Variants of a nanobody against a restriction endonuclease

The target, a restriction endonuclease: MYRTADELDWEFLGNPGKTAQYRRWFDDPDIGGELRRFASDQDVRVWIKDVPMKEYARAQEGIGNFVPYVRRRFRGADEVVQFFCGAGWSVVPDTVEGKPNHCLATDGNATRYICWGKAGVLKDLIWAALNEAIDSPTRPGIVITTRDGETIPQHVRERHTQLANHCGVDLDHLHRSMIDNPDLTTMP

The starting nanobody, numbered sequentially along its chain: QVQLVESGGGMVQPGGSLRLSCAASGFTFSKSFMSWVRRAPGKGPEWVSYISYDSSDILYADSVKGRFTISRDNAKNTLYLQMNSLKPEDTALYYCARVDFTDSLKIYWGQGTQVTVSS

Backbone model:
């Protein structure tokens, strides 16, 4: 299960793709087939989603007993921090957590809370940033991440920034694709 | 060597209660997903309940919801099943199971403890 999820890039797999893969695991004689010897079809479907795949998501964030069995996301947090905070900033060790994805960043002098996620979870990101700002002297940062080949229209990005500024938090947008490079707009 | 030893079965009247225990050894219990499965006379195995290694996720079969409670004590390497409001239909051999899915799905079974609900 976990090797397949890593190969499919599970975090970025859309709901139709995940549904199709859950069906494949259910139909697999060595997974769903074994489980259906003891449990109803419905209980097996619930178990696959809520147990191994819930734990997969935790392990991608460095949480729990299955961390050694999944592709870690440390590169994601490091990339977000370097993008948002710039050179000389790094992730504070053991501070990467989920719900929403966040960490502490430091340049050796200051510490800053950074959270990130898709545009669809902006409410959760703002809530988390505001909770942190209650106890922190530094402004929290929010990074909206996009999938490869996705583009957020400029007027939507401006609206996100206006919302964050109104709440006293900083916000920017990161494309995870090298193809979304500004230099592509200068190539005739 | 994985060992799972169930205990606490017996005979009770309908509406009675029993507490099953499962002593675990030969693996890291605090890192393991655990389950209860039962086999009634003349029937195939039926899943009863599931618990994650930190008790953060718990599932029950519809037939036992509200009557049975799964729990674990990781300090004692012991899995529990509290069974209340027992019915004649609950009569079965109850197995403790370790569920491992890190490589491929593998299930390790105990020997079972008999529960008989009869007036």
């Amino acid at each position: 299960m976990y090797r397949t999820a890593d190969e499919l890039d599970w975090e970025f797999l859309g709901n139709p793709g995940k549904t199709a893969q859950y069906r494949r695991w259910f139909d697999d004689p060595d997974i769903g087939g074994e489980l259906r010897r003891f449990a109803s079809d419905q209980d097996v479907r619930v178990w696959i989603k809520d147990v191994p795949m819930k734990e997969y998501a935790r392990a991608q964030e460095g949480i729990g007993n299955f961390v050694p069995y999944v592709r870690r996301r440390f590169r994601g947090a490091d990339e977000v921090v370097q993008f948002f905070c710039g050179a000389g900033w790094s992730v504070v060790p053991d501070t990467v957590e989920g719900k929403p994805n966040h960490c502490l960043a430091t340049d050796g002098n200051a510490t800053r809370y950074i959270c990130w996620g898709k545009a669809g979870v902006l409410k959760d990101l703002i809530w988390a940033a505001l909770n942190e700002a209650i106890d922190s002297p530094t402004r929290p940062g929010i990074v909206i991440t996009t999938r490869d080949g996705e583009t957020i229209p400029q007027h939507v990005r401006e609206r996100h920034t206006q919302l964050a500024n109104h709440c006293g938090v900083d916000l920017d947008h990161l494309h995870r694709s090298m193809i979304d490079n500004p230099d592509l707009t200068t190539m005739p | 060597q994985v060992q799972l030893v169930e205990s606490g079965g017996g005979m009770v009247q309908p509406g009675g209660s029993l507490r099953l225990s499962c002593a675990a050894s030969g693996f890291t219990f605090s890192k393991s997903f655990m389950s209860w499965v039962r086999r009634a006379p003349g029937k195939g195995p039926e899943w009863v309940s599931y618990i994650s290694y930190d008790s953060s996720d718990i599932l029950y079969a519809d037939s036992v919801k509200g009557r049975f409670t799964i729990s674990r004590d990781n300090a004692k390497n012991t899995l529990y099943l509290q069974m209340n409001s027992l019915k004649p239909e609950d009569t079965a051999l109850y197995y403790c199971a370790r569920v491992d899915f890190t490589d491929s799905l593998k299930i390790y079974w105990g020997q079972g403890t008999q529960v008989t609900v009869s007036s």

All structures and binding effects here are computed estimates that await experimental confirmation.

1. Q: Imagine a binder that differs from the starting design, the first incumbent, only by Leu105→Tyr. How would its affinity compare? A: Its predicted affinity is far lower. Leu105, in CDR3, lies against target Ile31, Glu34 and Leu35, and with tyrosine no reliable pose emerges. This largely nonpolar site may lack room for a rigid ring.

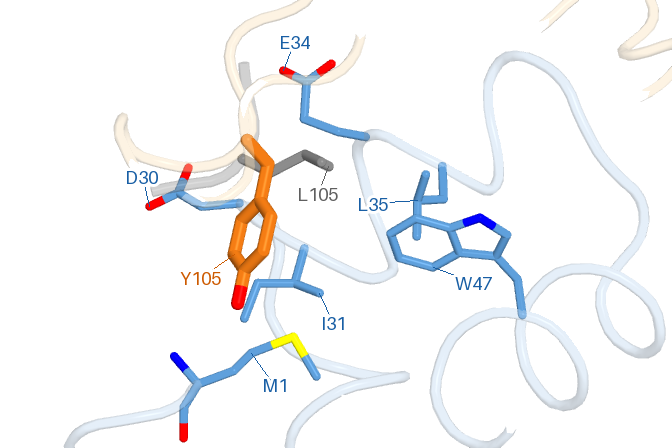
Leu105→Tyr overlaid on the incumbent's pose near target Ile31, Glu34 and Leu35, with the old side chain gray, the new one orange and target residues blue. Each close-up shows one of several predicted models, with close polar atoms joined by dashes; the discussion ignores those that don't recur across predictions.

2. Q: How should the Thr102→Trp variant rank against the incumbent? A: Far below it in predicted binding. Thr102 of CDR3 rests against target Phe66 and Tyr69, whereas the variant cannot be placed with confidence. An indole is probably too large to replace threonine beside those rings.

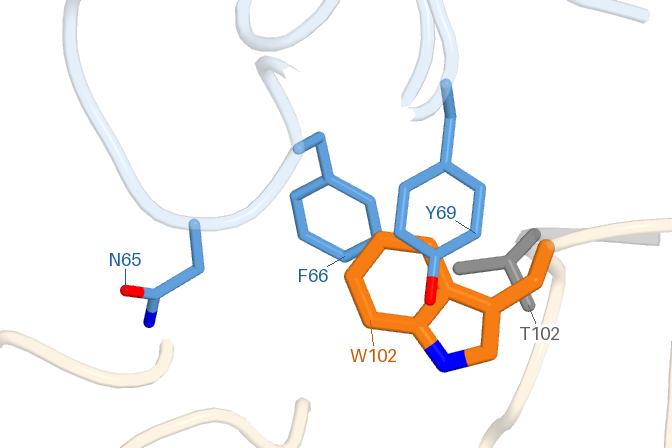
Thr102→Trp overlaid on the incumbent's pose, with target Asn65, Phe66 and Tyr69.

3. Q: Do Phe101→Val and Ile107→Leu together strengthen the binder's hold? A: No, predicted binding gets much weaker. In CDR3, Phe101 contacts target Tyr2, Trp47, Val51, Pro52 and Phe66, while Ile107 meets target Phe38. The variant has no dependable pose. Losing the ring plausibly empties a hydrophobic pocket, but neither swap is tested alone.

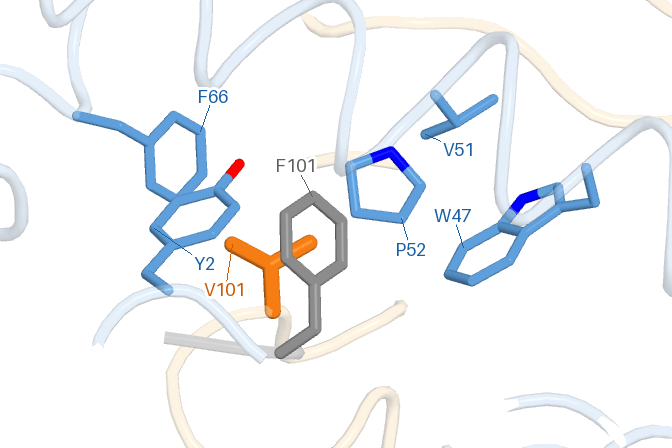
Phe101→Val overlaid on the incumbent's pose, with target Trp47, Val51, Pro52 and Phe66.

4. Q: After Asp54→Ser and Leu105→Ala, how well does this binder bind? A: It is predicted to bind about as well as before, and the incumbent stays. The pose is different, however. Asp54 of CDR2 grazes target Arg58, whereas Ser54 hydrogen-bonds to target Asp78. Ala105 leaves leucine's site and only brushes target Met178. The tie therefore says little about alanine's fit at the original site.

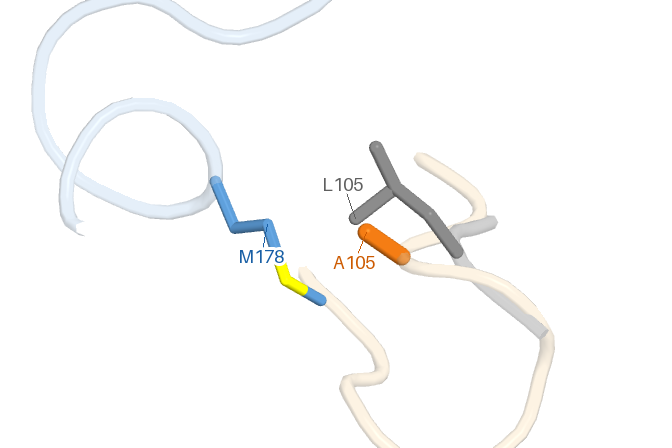
Leu105→Ala near target Met178, with the incumbent overlaid on the variant's pose.

5. Q: Suppose the only swap is Leu105→Ile. How would affinity compare? A: Predicted affinity is higher, and this variant becomes the incumbent. Ile105 keeps leucine's contacts, reaches target Trp47 and forms a backbone hydrogen bond with target Asp30. Binder Thr102 gains a backbone bond to target Met1, and binder Ser104 meets target Asp30. Branching closer to the backbone may help seat the whole loop.

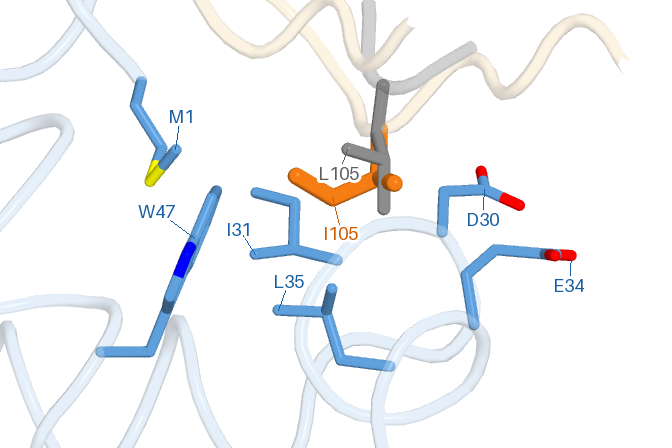
Leu105→Ile with target Asp30, Ile31, Glu34, Leu35 and Trp47.

6. Q: Where should Tyr50→Glu rank against the incumbent? A: Far below it, by prediction. Tyr50 of CDR2 covers target Trp47 and Val51, and the variant finds no convincing pose. Glutamate likely sacrifices that packing while bringing a charge against a nonpolar surface.

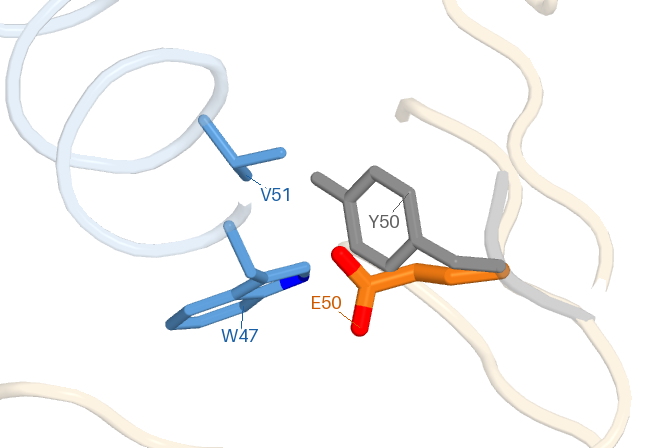
Tyr50→Glu overlaid on the incumbent's pose, with target Trp47 and Val51.

7. Q: Does Arg98→Asn strengthen the hold on the target? A: No, computed binding stays roughly where it was, and Arg98 is kept. Neither residue at this CDR3 position touches the target consistently. Binder Thr102 loses its links to target Met1 and Tyr2, while binder Ile105 gains packing against target Asp30, changes that may offset each other.

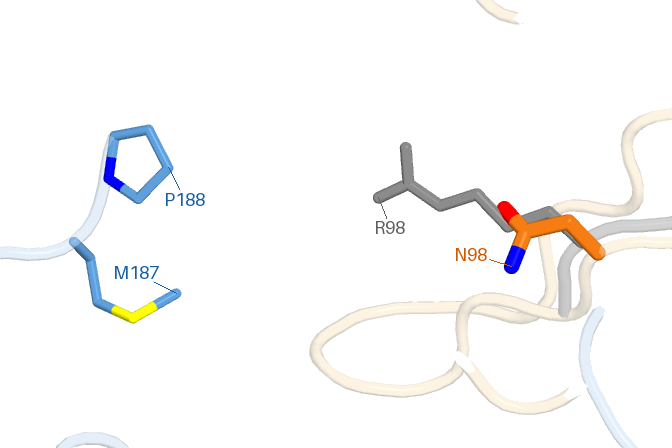
Arg98→Asn with target Met187 and Pro188.

8. Q: After Ser104→Thr, how well does the binder bind? A: It is expected to bind better, making this the new incumbent. Both residues sit in CDR3 against target Asp30, so the contacts do not explain the gain. Threonine's extra methyl group might steady the loop.

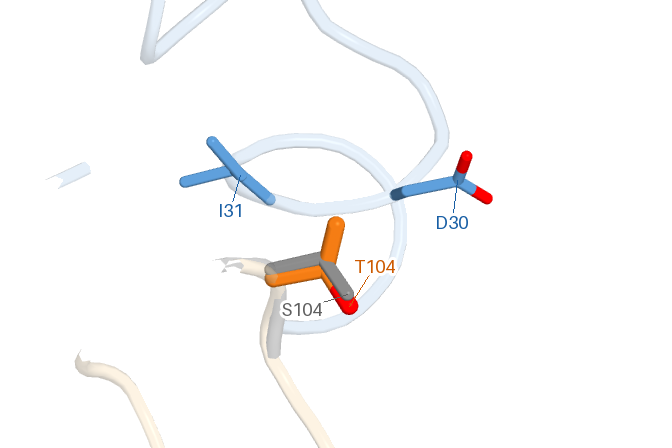
Ser104→Thr with target Asp30 and Ile31.

9. Q: Picture the incumbent with just Ile105→Tyr. How would its affinity compare? A: Modelled affinity is far lower. The binder adopts another pose, with Tyr105 against target Met178, giving up isoleucine's hydrophobic site and its backbone bond to target Asp30. As in variant 1, the ring seems not to fit.

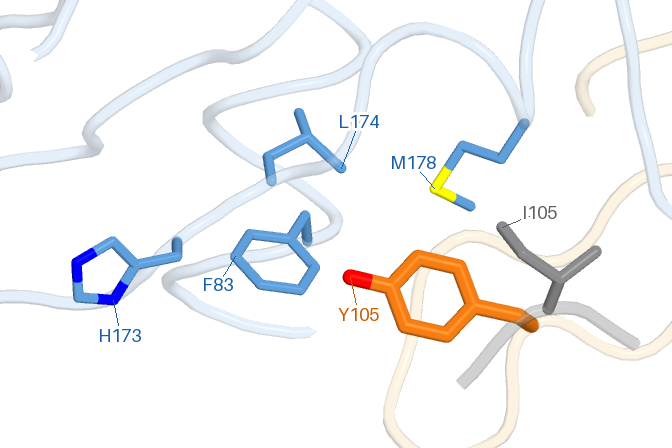
Ile105→Tyr near target Phe83, His173, Leu174 and Met178, with the incumbent overlaid on the variant's pose.

10. Q: How should the Ser30→Asn variant rank? A: Level with the incumbent in predicted binding, so Ser30 stays. Either residue at this CDR1 position makes a backbone hydrogen bond to target Asn65, which is probably why the side chain matters little.

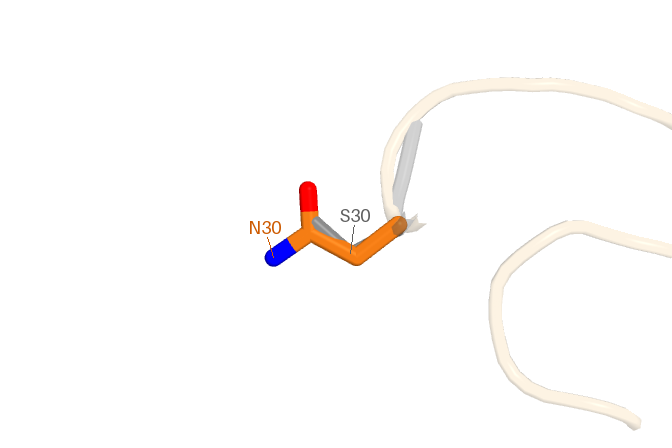
Ser30→Asn, with no target residue near enough to draw.

11. Q: Does Asp54→Arg tighten the binder's grip? A: No, predicted binding is much weaker. Asp54 lies at the edge of contact with target Arg58, while Arg54 finds no steady partner. The pose shifts, and binder Tyr53 loses its packing against target Glu55 and Phe66. Repulsion between the two arginines is a plausible cause.

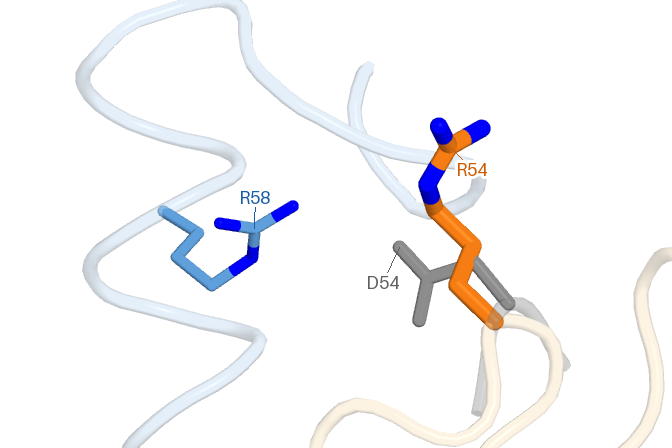
Asp54→Arg with target Arg58.

12. Q: With Lys31→Leu and Thr104→His, how well does the binder bind? A: Less well, by prediction, and neither swap is kept. Binder position 31, in CDR1, still touches target Asn65, and position 104 still touches target Asp30. These contacts do not explain the decline, and either swap could be responsible.

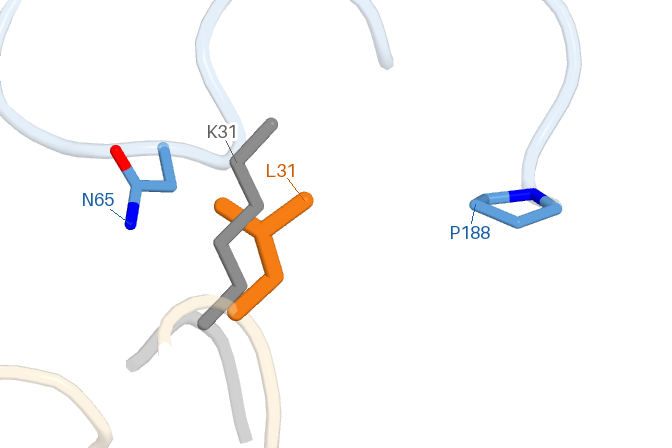
Lys31→Leu with target Asn65 and Pro188.

13. Q: Imagine a variant differing only by Ile107→Thr. How would its affinity compare? A: Computed affinity is far lower. Ile107 leans on target Phe38, as do binder framework residues Pro45, Trp47 and Trp109. With threonine, no trustworthy pose appears, suggesting that a smaller, polar side chain disrupts this hydrophobic cluster.

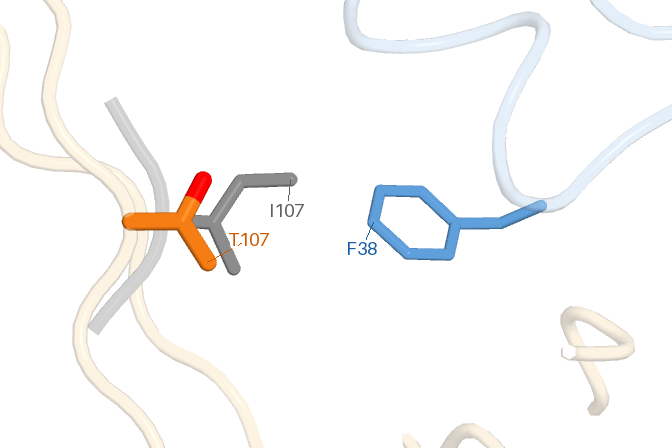
Ile107→Thr overlaid on the incumbent's pose, with target Phe38.

14. Q: Where should a variant with Ser32→His and Phe33→Tyr rank? A: Above the incumbent in predicted binding, and both CDR1 swaps are carried forward. Position 32 has no steady target contact before or after. Tyr33 keeps the ring's contacts with target Val51, Glu55 and Phe66 and adds a hydrogen bond to that glutamate, although binder Phe101 loses touch with target Tyr2. The new bond may help, but the two swaps' effects cannot be separated.

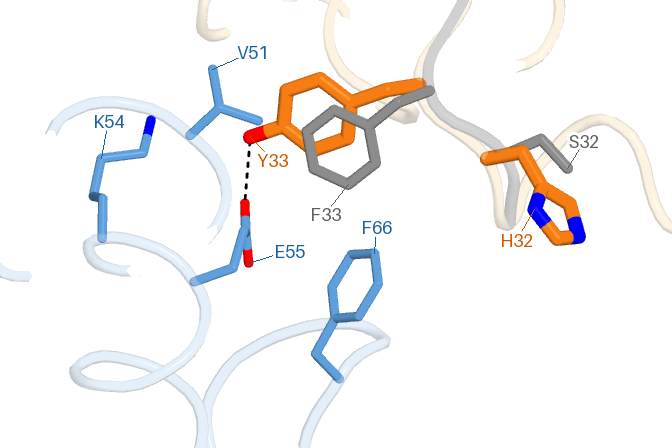
Phe33→Tyr and Ser32→His with target Val51, Lys54, Glu55 and Phe66.

15. Q: Does Tyr33→Asn strengthen the binder's hold? A: No, modelled binding gets weaker. Of tyrosine's partners, Asn33 retains only target Phe66. Binder Tyr53 also lets go of target Glu55, and binder Tyr50 of target Trp47, despite new contacts elsewhere. A ring at position 33 appears to support its CDR2 neighbours as well as covering the target.

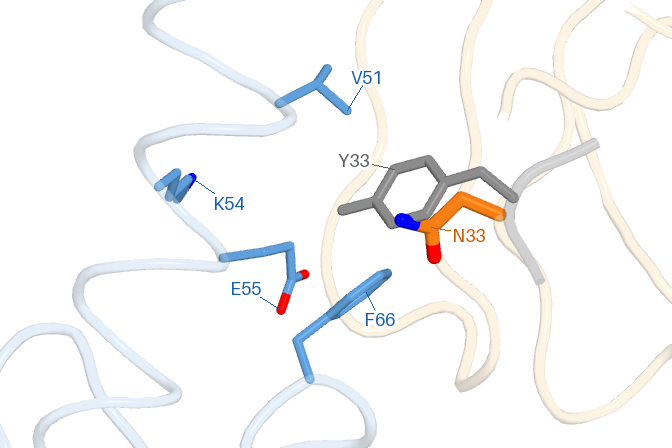
Tyr33→Asn with target Val51, Lys54, Glu55 and Phe66.

16. Q: After Asp57→Met and Ile105→Phe, how well does this binder bind? A: It is predicted to bind far less well. In CDR2, Met57 trades a salt bridge with target Lys54 for packing against target Asp50, Val51 and Lys54. Phe105 loses target Glu34 and the backbone bond to target Asp30, while binder Asp103 exchanges its backbone bond to target Met1 for a salt bridge with target Arg3. The result fits a dislike of rings at position 105, though the swap at 57 may contribute.

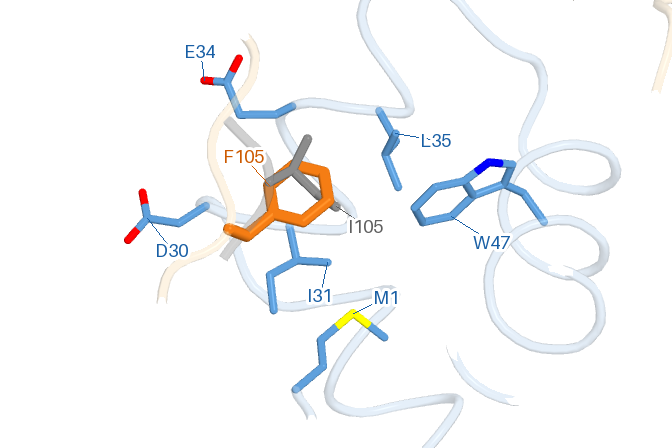
Ile105→Phe with target Asp30, Ile31, Glu34, Leu35 and Trp47.

17. Q: Suppose Phe101→Ile is the only difference. How would affinity compare? A: Predicted affinity is far lower. Ile101 keeps target Trp47 and Pro52 but no longer reaches target Val51 or Phe66, and binder Thr102 detaches from target Tyr2. Hydrophobicity alone seems insufficient, as the pocket probably needs the breadth of a ring.

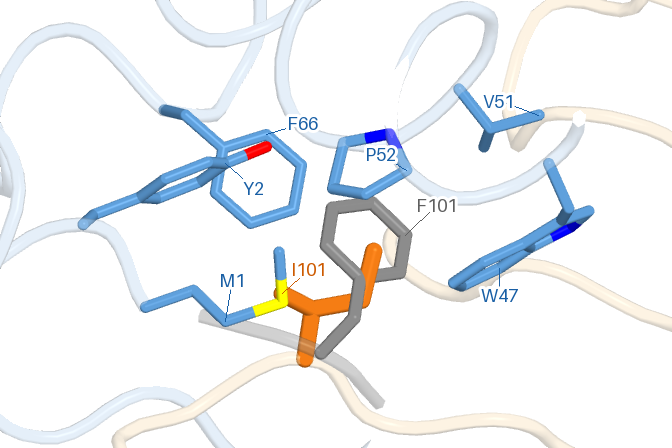
Phe101→Ile with target Tyr2, Trp47, Val51, Pro52 and Phe66.

The best design overall is variant 14, which carries Ser32→His, Phe33→Tyr, Ser104→Thr and Leu105→Ile. It is predicted to bind far better than the start, and its interface is modelled with confidence.

Its sequence: QVQLVESGGGMVQPGGSLRLSCAASGFTFSKHYMSWVRRAPGKGPEWVSYISYDSSDILYADSVKGRFTISRDNAKNTLYLQMNSLKPEDTALYYCARVDFTDTIKIYWGQGTQVTVSS

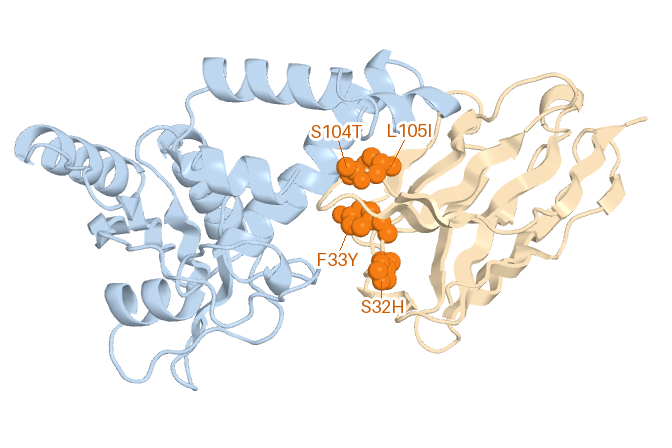
The final complex, with the target pale blue, the binder pale orange and side chains that differ from the start as orange spheres.

Against this target, the predictions favor a CDR3 with closely fitted hydrophobic side chains. Phe101 spans target Trp47, Val51, Pro52 and Phe66. Ile105 fits among target Ile31, Leu35 and Trp47, and Ile107 joins the binder's framework around target Phe38. Compact threonines suit positions 102 and 104, in a stretch whose backbone bonds to target Met1, Tyr2 and Asp30.

In the other loops, they favor tyrosines at binder positions 33 and 50, both covering target Val51. The best design also bonds Tyr33 and Tyr53 to target Glu55 and pairs Asp57 with target Lys54, though positions 53 and 57 are not tested alone. Binder positions 30 and 98 accept asparagine without predicted benefit.

The predictions argue against aromatic rings at binder position 105, tryptophan at 102, smaller aliphatic residues at 101, glutamate at 50, small polar residues at 33 or 107, and arginine at 54 near target Arg58.